Client: The target is the RNA-binding protein KhpA from Lactococcus: MDLDVQELVLTIVKPLTTDPDSVKIDVVAGEEFTEFHLHVAEQDMGRVIGKQGRIIQAIRTLVYSVPVEGKKIRLLVDK

The starting antibody Fv is: VH: QVQLVQSGAEVKKPGASVKVSCKAFGYIIFLLYIHWVRQAPGQGLEWVGWIDVDSGETNYAQKFQGRVTMTRDTSISTAYMELSRLRSDDTAVYYCARWYEFVKLFGIWGQGTMVTVSS VL: DIQMTQSPSSVSASVGDRVTIACRASESISNYLNWYQQRPGKAPQLLIYAADKLLSGVPSRFSGSGSGTDFTLTINSLQPEDFATYYCQQGYSTSLTFGGGTKLEIK

Backbone model:
Amino acid sequence: MDLDVQELVLTIVKPLTTDPDSVKIDVVAGEEFTEFHLHVAEQDMGRVIGKQGRIIQAIRTLVYSVPVEGKKIRLLVDK
Amino acid sequence: QVQLVQSGAEVKKPGASVKVSCKAFGYIIFLLYIHWVRQAPGQGLEWVGWIDVDSGETNYAQKFQGRVTMTRDTSISTAYMELSRLRSDDTAVYYCARWYEFVKLFGIWGQGTMVTVSS
Amino acid sequence: DIQMTQSPSSVSASVGDRVTIACRASESISNYLNWYQQRPGKAPQLLIYAADKLLSGVPSRFSGSGSGTDFTLTINSLQPEDFATYYCQQGYSTSLTFGGGTKLEIK
């Protein structure tokens, strides 16, 4: 399940970036949430977030629709 | 979560062909890449090739080019591997495994299918 | 093809021991290196991916390290269920390759 979420996020994000090889996800287990910490190259940050956060919010909408067992998920973008 | 179930063991003579099936059960979001990996008795793991179950695109290891054909039936979420002109050194357990393309790993494996090639 | 060389090919160890298994790639594979555990008669199972990331549910006594060409799998405080064969696998090239395996046996 964590692998399916990672695969979906990477499938969406890598094509949006100029340096797709720098796109990485760190998975952090919490008590209520599994956190997916997305990292992109600095030059791609604006692309992934989008104007007024519209791109990252759309990505979250898709990702949070994935059926998961267990903990809820969060997608975070780290600097 | 996906589960991969393979067809039963096969015994074949040299020169024959074998076709192994791998059926995916469970929820599939998209991008079902099935790889085939074999393991001769007492030996390590050897990559044979892959098929994209949705598109039918394939890629085979050079060693198997010309002898292996991978196909699928999307209506039943099943991949197939056919190996022709069998020889005794093709005796192995044949595994299917789901490749996660963007995280670059095999996350789910079938139970394996023993193929024995003997005179 | 990228050749993956594992060492040792086998190791005998006791419960509670620390075991280190090495994997070397013939060219740089960045961090696209996975470790699988295979118990006798069973399919391989993923333990570690991206060189050092533990799959959910894998005990914390397992760890991975390395990048480029040299990688290690370490098992701290070996348990009876850890006696198995371990394989590294590179996911860098389109022609995937596995290491030759390391059989971990109980002393």

Consultant: All structures here, and all verdicts on whether a change helps, harms or preserves binding, are computed rather than measured.

Client: Numbering sequentially along each chain, consider heavy-chain I29N with R98Y. Do they raise, lower or preserve binding?

Consultant: Ile29 rests against target Val66, and Arg98 forms a salt bridge with target Asp4. The pair lowers predicted binding sharply, leaving no reliable pose. Losing either the hydrophobic contact or the charge pair could be responsible. The start remains the parent sequence.

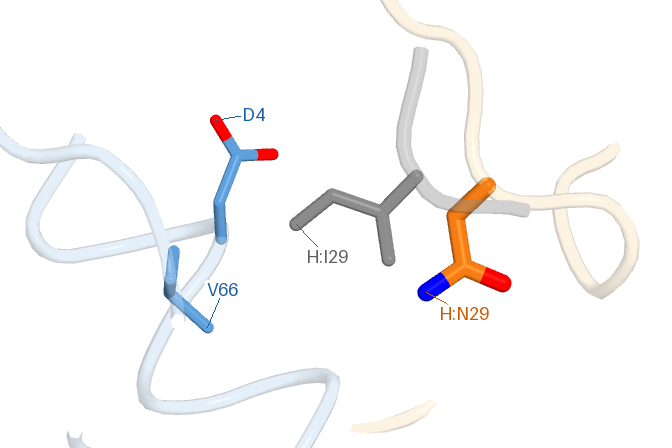
Heavy-chain I29N is overlaid on the parent pose, with the old side chain gray, the new one orange, and target Asp4 and Val66 blue. Throughout, dashed lines are the polar contacts of just the one model drawn; the description keeps to bonds found in a majority of the models.

Client: What does heavy-chain R98F alone do to affinity?

Consultant: It replaces the arginine paired with target Asp4, and greatly reduces predicted affinity. No convincing complex emerges. Phenylalanine has no charge to offer a carboxylate, which suggests that the salt bridge is an anchor.

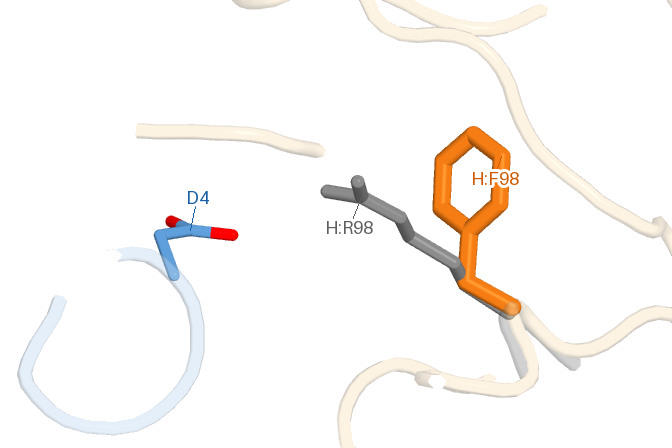
Heavy-chain R98F is overlaid on the parent pose beside target Asp4.

Client: Would you expect heavy-chain F30L to loosen the hold?

Consultant: Phe30, in CDR-H1, lies against target Leu8 and Thr11. The predicted hold is about unchanged. Leu30 meets target Glu7 and Leu8, so a smaller hydrophobic residue seems adequate along this helix. The change is not carried forward.

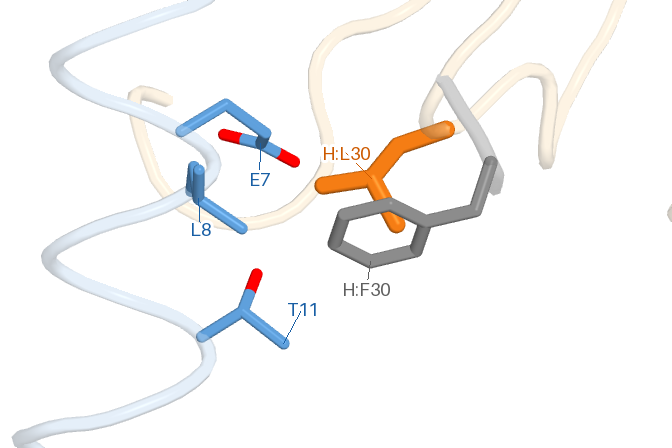
Heavy-chain F30L is shown with target Glu7, Leu8 and Thr11.

Client: Does light-chain L55V make this a weaker binder?

Consultant: Leu55, in CDR-L2, touches target Leu3. The design is predicted to be roughly equivalent. The shorter valine makes no lasting contact, but light-chain Tyr49 now meets Leu3, perhaps compensating. The parent sequence stays.

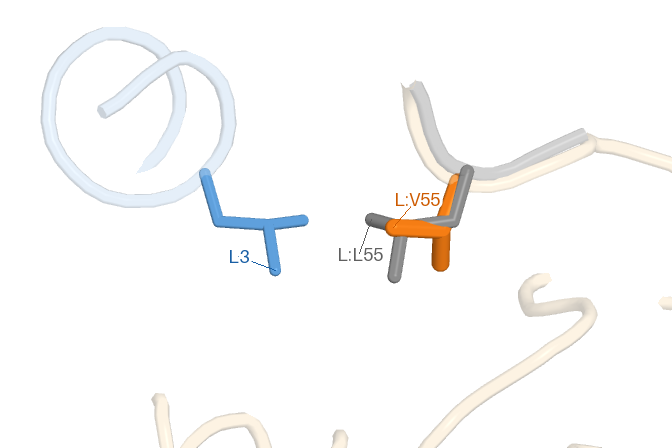
Light-chain L55V is shown with target Leu3.

Client: After heavy-chain I29Y and V103Y, does the binder attach better?

Consultant: Ile29 touches target Val66, while Val103 touches target Gln6 and makes a backbone hydrogen bond to Glu7. The design is predicted to attach less well, and its placement is uncertain. Tyrosine may be too bulky at either site, but the two effects cannot be separated.

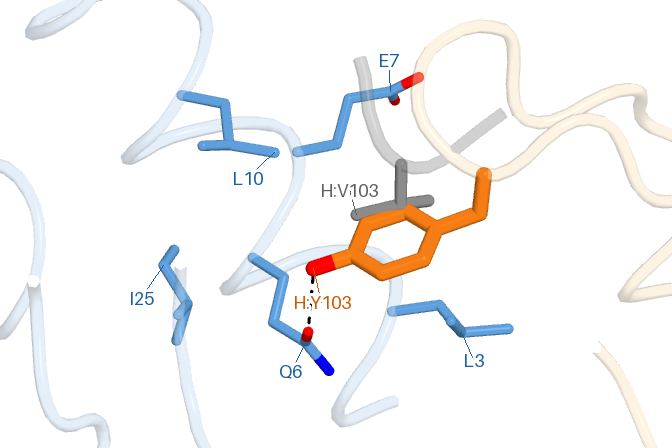
Heavy-chain V103Y is shown among target Leu3, Gln6, Glu7, Leu10 and Ile25.

Client: Consider heavy-chain Y100M with light-chain N31F. Is binding raised, lowered or preserved?

Consultant: Tyr100 lies against target Leu3, Asp4 and Glu7 and hydrogen-bonds to Asp4; Asn31 only grazes target Lys24. Predicted binding is preserved. Met100 keeps the packing without the hydrogen bond, and Phe31 settles against Lys24.

Elsewhere, heavy-chain Phe102 gains a backbone hydrogen bond to target Lys14, light-chain Tyr32 bonds to the backbone of target Asp21, and light-chain Tyr49 meets target Leu3, while heavy-chain Phe30 loses target Thr11. Gains may offset losses, so methionine alone is not necessarily neutral. Neither change is kept.

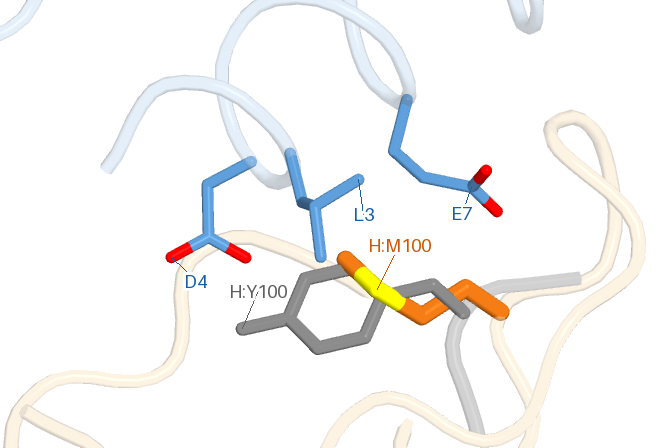
Heavy-chain Y100M is shown with target Leu3, Asp4 and Glu7.

Client: What do heavy-chain F30A and F102L do to affinity?

Consultant: Phe30 touches target Leu8 and Thr11. Phe102, in CDR-H3, spans target Glu7, Leu10, Thr11 and Lys14, with a backbone hydrogen bond to Glu7. Computed affinity falls steeply, with no dependable pose. Removing both rings probably strips too much nonpolar surface from the interface.

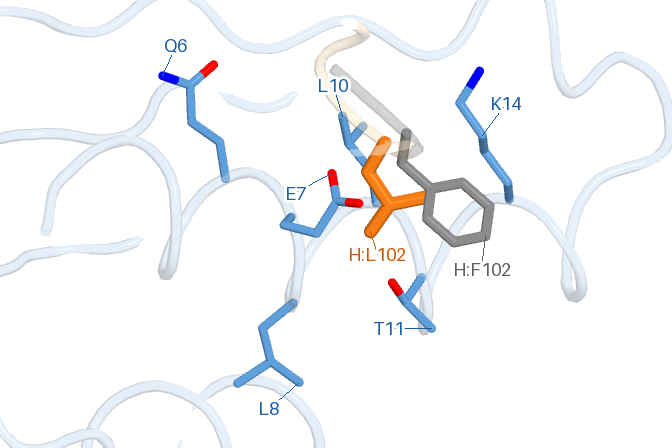
Heavy-chain F102L is overlaid on the parent pose near target Glu7, Leu10, Thr11 and Lys14.

Client: Would you expect heavy-chain Y100R to loosen the hold?

Consultant: Tyr100 covers target Leu3, Asp4 and Glu7. Yes, the modelled hold loosens greatly, and the binder finds no clear position. Arginine might look suited to two acidic neighbours, but this site probably needs the nonpolar packing that tyrosine or methionine supplies.

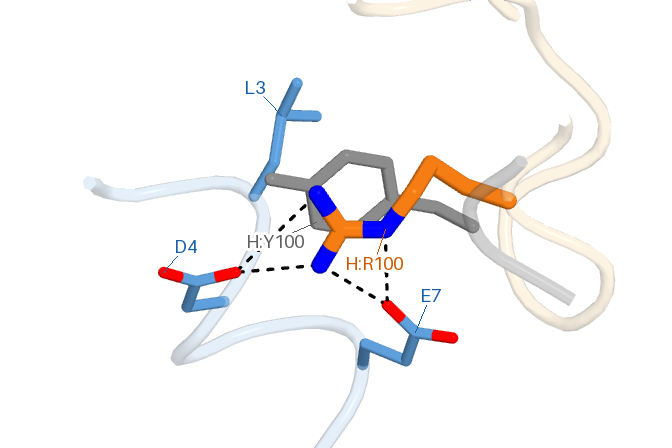
Heavy-chain Y100R is shown with target Leu3, Asp4 and Glu7.

Client: Does heavy-chain R98H make a weaker binder?

Consultant: Arg98 is the partner of target Asp4, and yes, the prediction is a far weaker binder without a trustworthy pose. Histidine is shorter and mostly uncharged at neutral pH, so it probably cannot maintain the salt bridge.

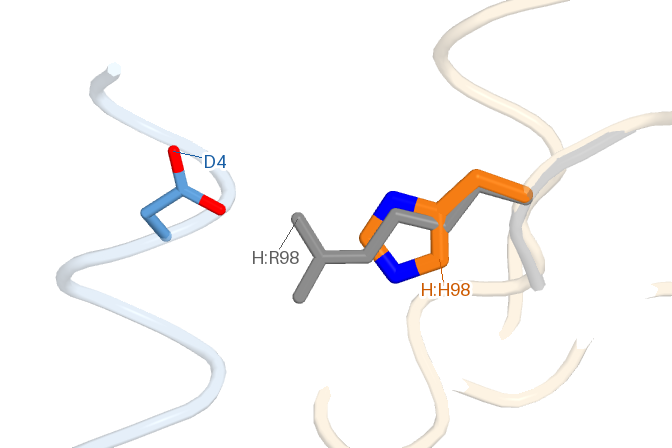
Heavy-chain R98H is overlaid on the parent pose beside target Asp4.

Client: With heavy-chain F102P and light-chain Y49T, does it attach better?

Consultant: Phe102 lies along the target helix from Glu7 to Lys14, and the framework residue Tyr49 hydrogen-bonds to target Gln6. No, predicted attachment is much poorer, and the new contacts are unresolved. Proline lacks both the aromatic ring and a backbone NH, while threonine may not reach Gln6. Either could matter.

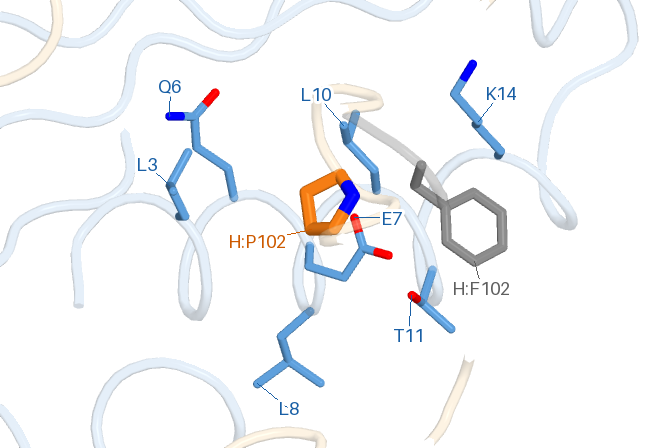
Heavy-chain F102P is overlaid on the parent pose near target Glu7, Leu10, Thr11 and Lys14.

Client: Consider heavy-chain G107L with light-chain Y49N. Do they raise, lower or preserve binding?

Consultant: Gly107 just brushes target Leu3, and Tyr49 bonds to target Gln6. Together the changes lower predicted binding greatly, giving no settled complex. Leucine may crowd a spot that suits glycine, or asparagine may fall short of Gln6.

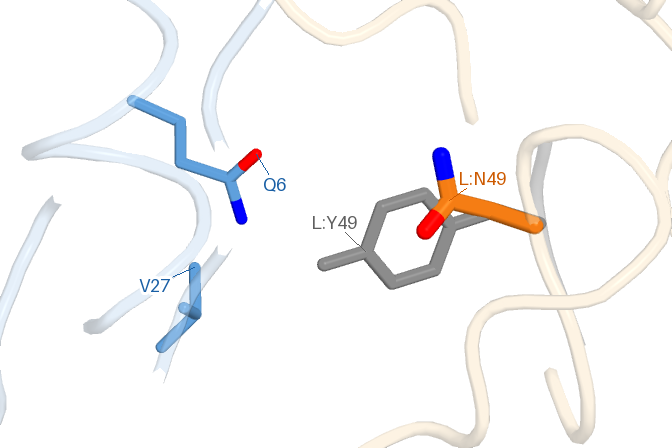
Light-chain Y49N is overlaid on the parent pose near target Gln6 and Val27.

Client: What do heavy-chain Y100N and F102K do to affinity?

Consultant: Between them, these rings cover the target helix from Leu3 to Lys14. Expected affinity drops sharply, and no pose is reliable. A small amide and a charged side chain are probably poor substitutes for broad packing surfaces.

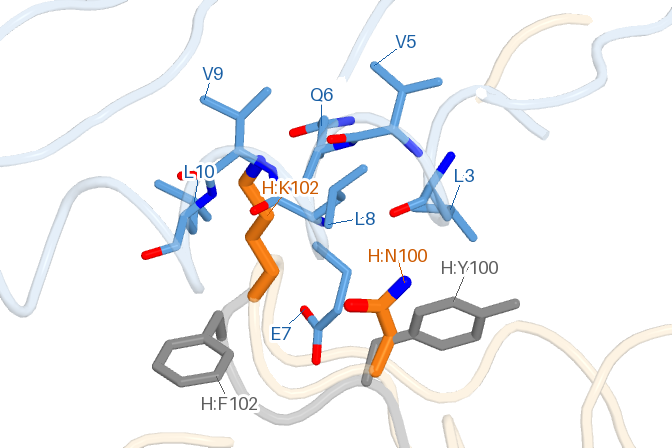
Heavy-chain Y100N and F102K are overlaid on the parent pose near target Leu3, Glu7 and Leu10.

Client: Would heavy-chain Y100R with L105F loosen the hold?

Consultant: Both original residues touch target Leu3, and Tyr100 also meets Asp4 and Glu7. Yes, the predicted hold is far looser, with no clear docking. Y100R is similarly damaging alone, so this says little about Phe105.

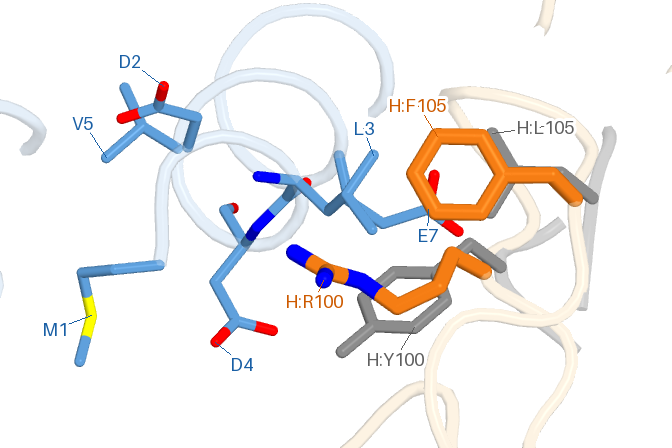
Heavy-chain Y100R and L105F are overlaid on the parent pose near target Leu3, Asp4 and Glu7.

Client: Do heavy-chain F30Q and E101R make a weaker binder?

Consultant: Phe30 touches target Leu8 and Thr11, and Glu101 makes a backbone hydrogen bond to target Glu7. The prediction is not weaker, just about equivalent. Gln30 has no stable contact, while Arg101 keeps the bond. The charge reversal is plausibly tolerated because that bond uses the main chain. The parent sequence stays.

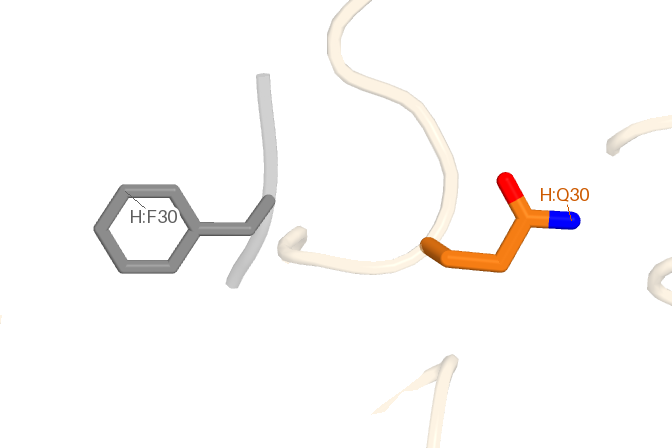
Heavy-chain F30Q is shown with the parent binder overlaid on the new pose, with no target residue near enough to draw.

Client: After heavy-chain R98Y and Y100N, does it attach better?

Consultant: Both original residues engage target Asp4, and Tyr100 also covers Leu3 and Glu7. No, it is predicted to attach far less well, with no credible pose. The lost salt bridge could suffice to explain this, though Asn100 may contribute.

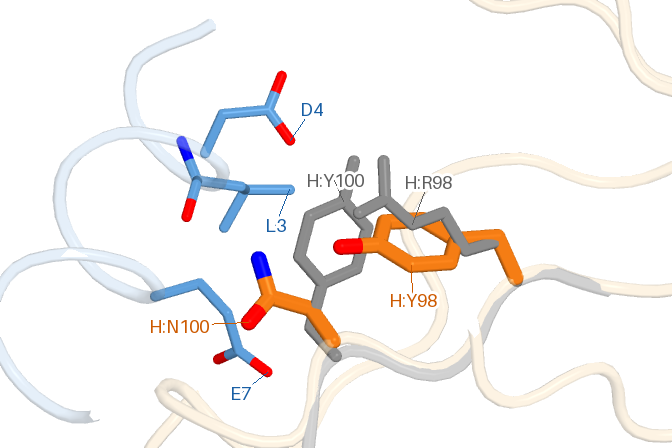
Heavy-chain R98Y and Y100N are overlaid on the parent pose near target Leu3, Asp4 and Glu7.

Client: Consider heavy-chain V103L. Does it raise, lower or preserve binding?

Consultant: Val103 touches target Gln6 and makes a backbone hydrogen bond to Glu7. The change raises predicted binding greatly. Leu103 keeps that bond and packs against target Leu3, Gln6, Glu7 and Leu10. Heavy-chain Phe30 also gains target Glu7, and light-chain Tyr49 gains target Leu3.

Leucine reaches one carbon further than valine, probably filling a hydrophobic space between the target's leucines without tyrosine's bulk. This design becomes the parent sequence.

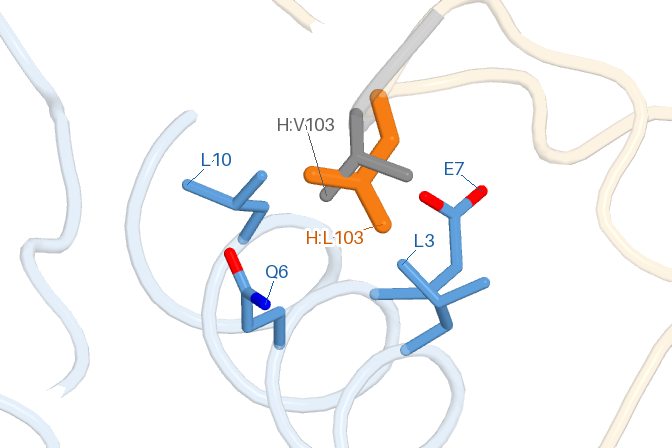
Heavy-chain V103L is shown with target Leu3, Gln6, Glu7 and Leu10.

Client: What do heavy-chain F30L and D52K do to that parent's affinity?

Consultant: Here Phe30 touches target Glu7 and Leu8, while Asp52, in CDR-H2, has no persistent target contact. The pair raises predicted affinity, and both changes are kept. Leu30 contacts target Glu7, Leu8 and Thr11; Lys52 makes no lasting contact either.

Leucine may fit better, or lysine may complement the acidic target surface from a distance. F30L alone is about neutral in the starting sequence, and the contacts do not settle which change deserves credit.

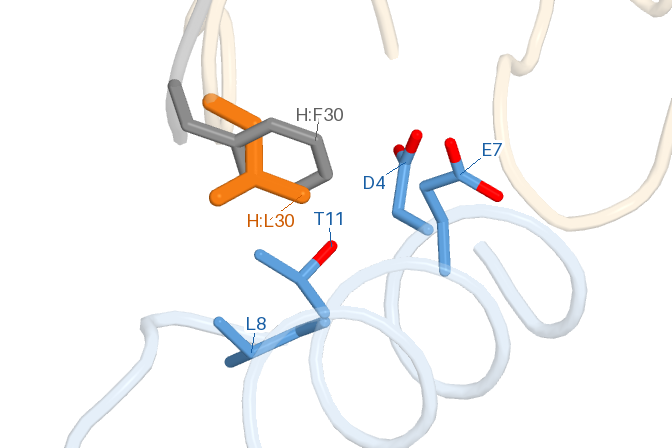
Heavy-chain F30L is shown with target Asp4, Glu7, Leu8 and Thr11.

Client: Which design ranks best overall?

Consultant: The one carrying heavy-chain F30L, D52K and V103L. It has a confidently modelled interface and is predicted to bind far better than the start: VH: QVQLVQSGAEVKKPGASVKVSCKAFGYIILLLYIHWVRQAPGQGLEWVGWIKVDSGETNYAQKFQGRVTMTRDTSISTAYMELSRLRSDDTAVYYCARWYEFLKLFGIWGQGTMVTVSS VL: DIQMTQSPSSVSASVGDRVTIACRASESISNYLNWYQQRPGKAPQLLIYAADKLLSGVPSRFSGSGSGTDFTLTINSLQPEDFATYYCQQGYSTSLTFGGGTKLEIK

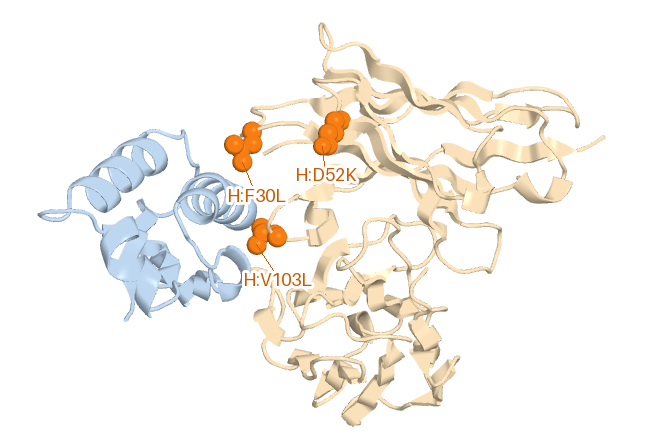
The whole final complex shows the target in pale blue and the binder in pale orange, with heavy-chain F30L, D52K and V103L as orange spheres.

Client: So what does this target want from a binder?

Consultant: The predictions favor a CDR-H3 that covers the target helix from Leu3 to Lys14. On the heavy chain, that means Arg98 pairing with target Asp4, a large uncharged residue such as tyrosine at 100, phenylalanine at 102, and leucine at 103 reaching target Leu3 and Leu10. The backbone of residues 101 to 103 holds target Glu7, and heavy-chain Leu105 adds packing on Leu3.

Around this core, light-chain Tyr49 bonds to target Gln6, and light-chain Lys53 pairs with target Asp26. Heavy-chain positions 30 and 101 and light-chain position 55 appear more forgiving.

The predictions argue against replacing heavy-chain Arg98 with a ring or putting arginine at heavy-chain 100. They also disfavor replacing heavy-chain Phe102 or light-chain Tyr49, or putting tyrosine at heavy-chain 103, although that evidence comes only from combined changes.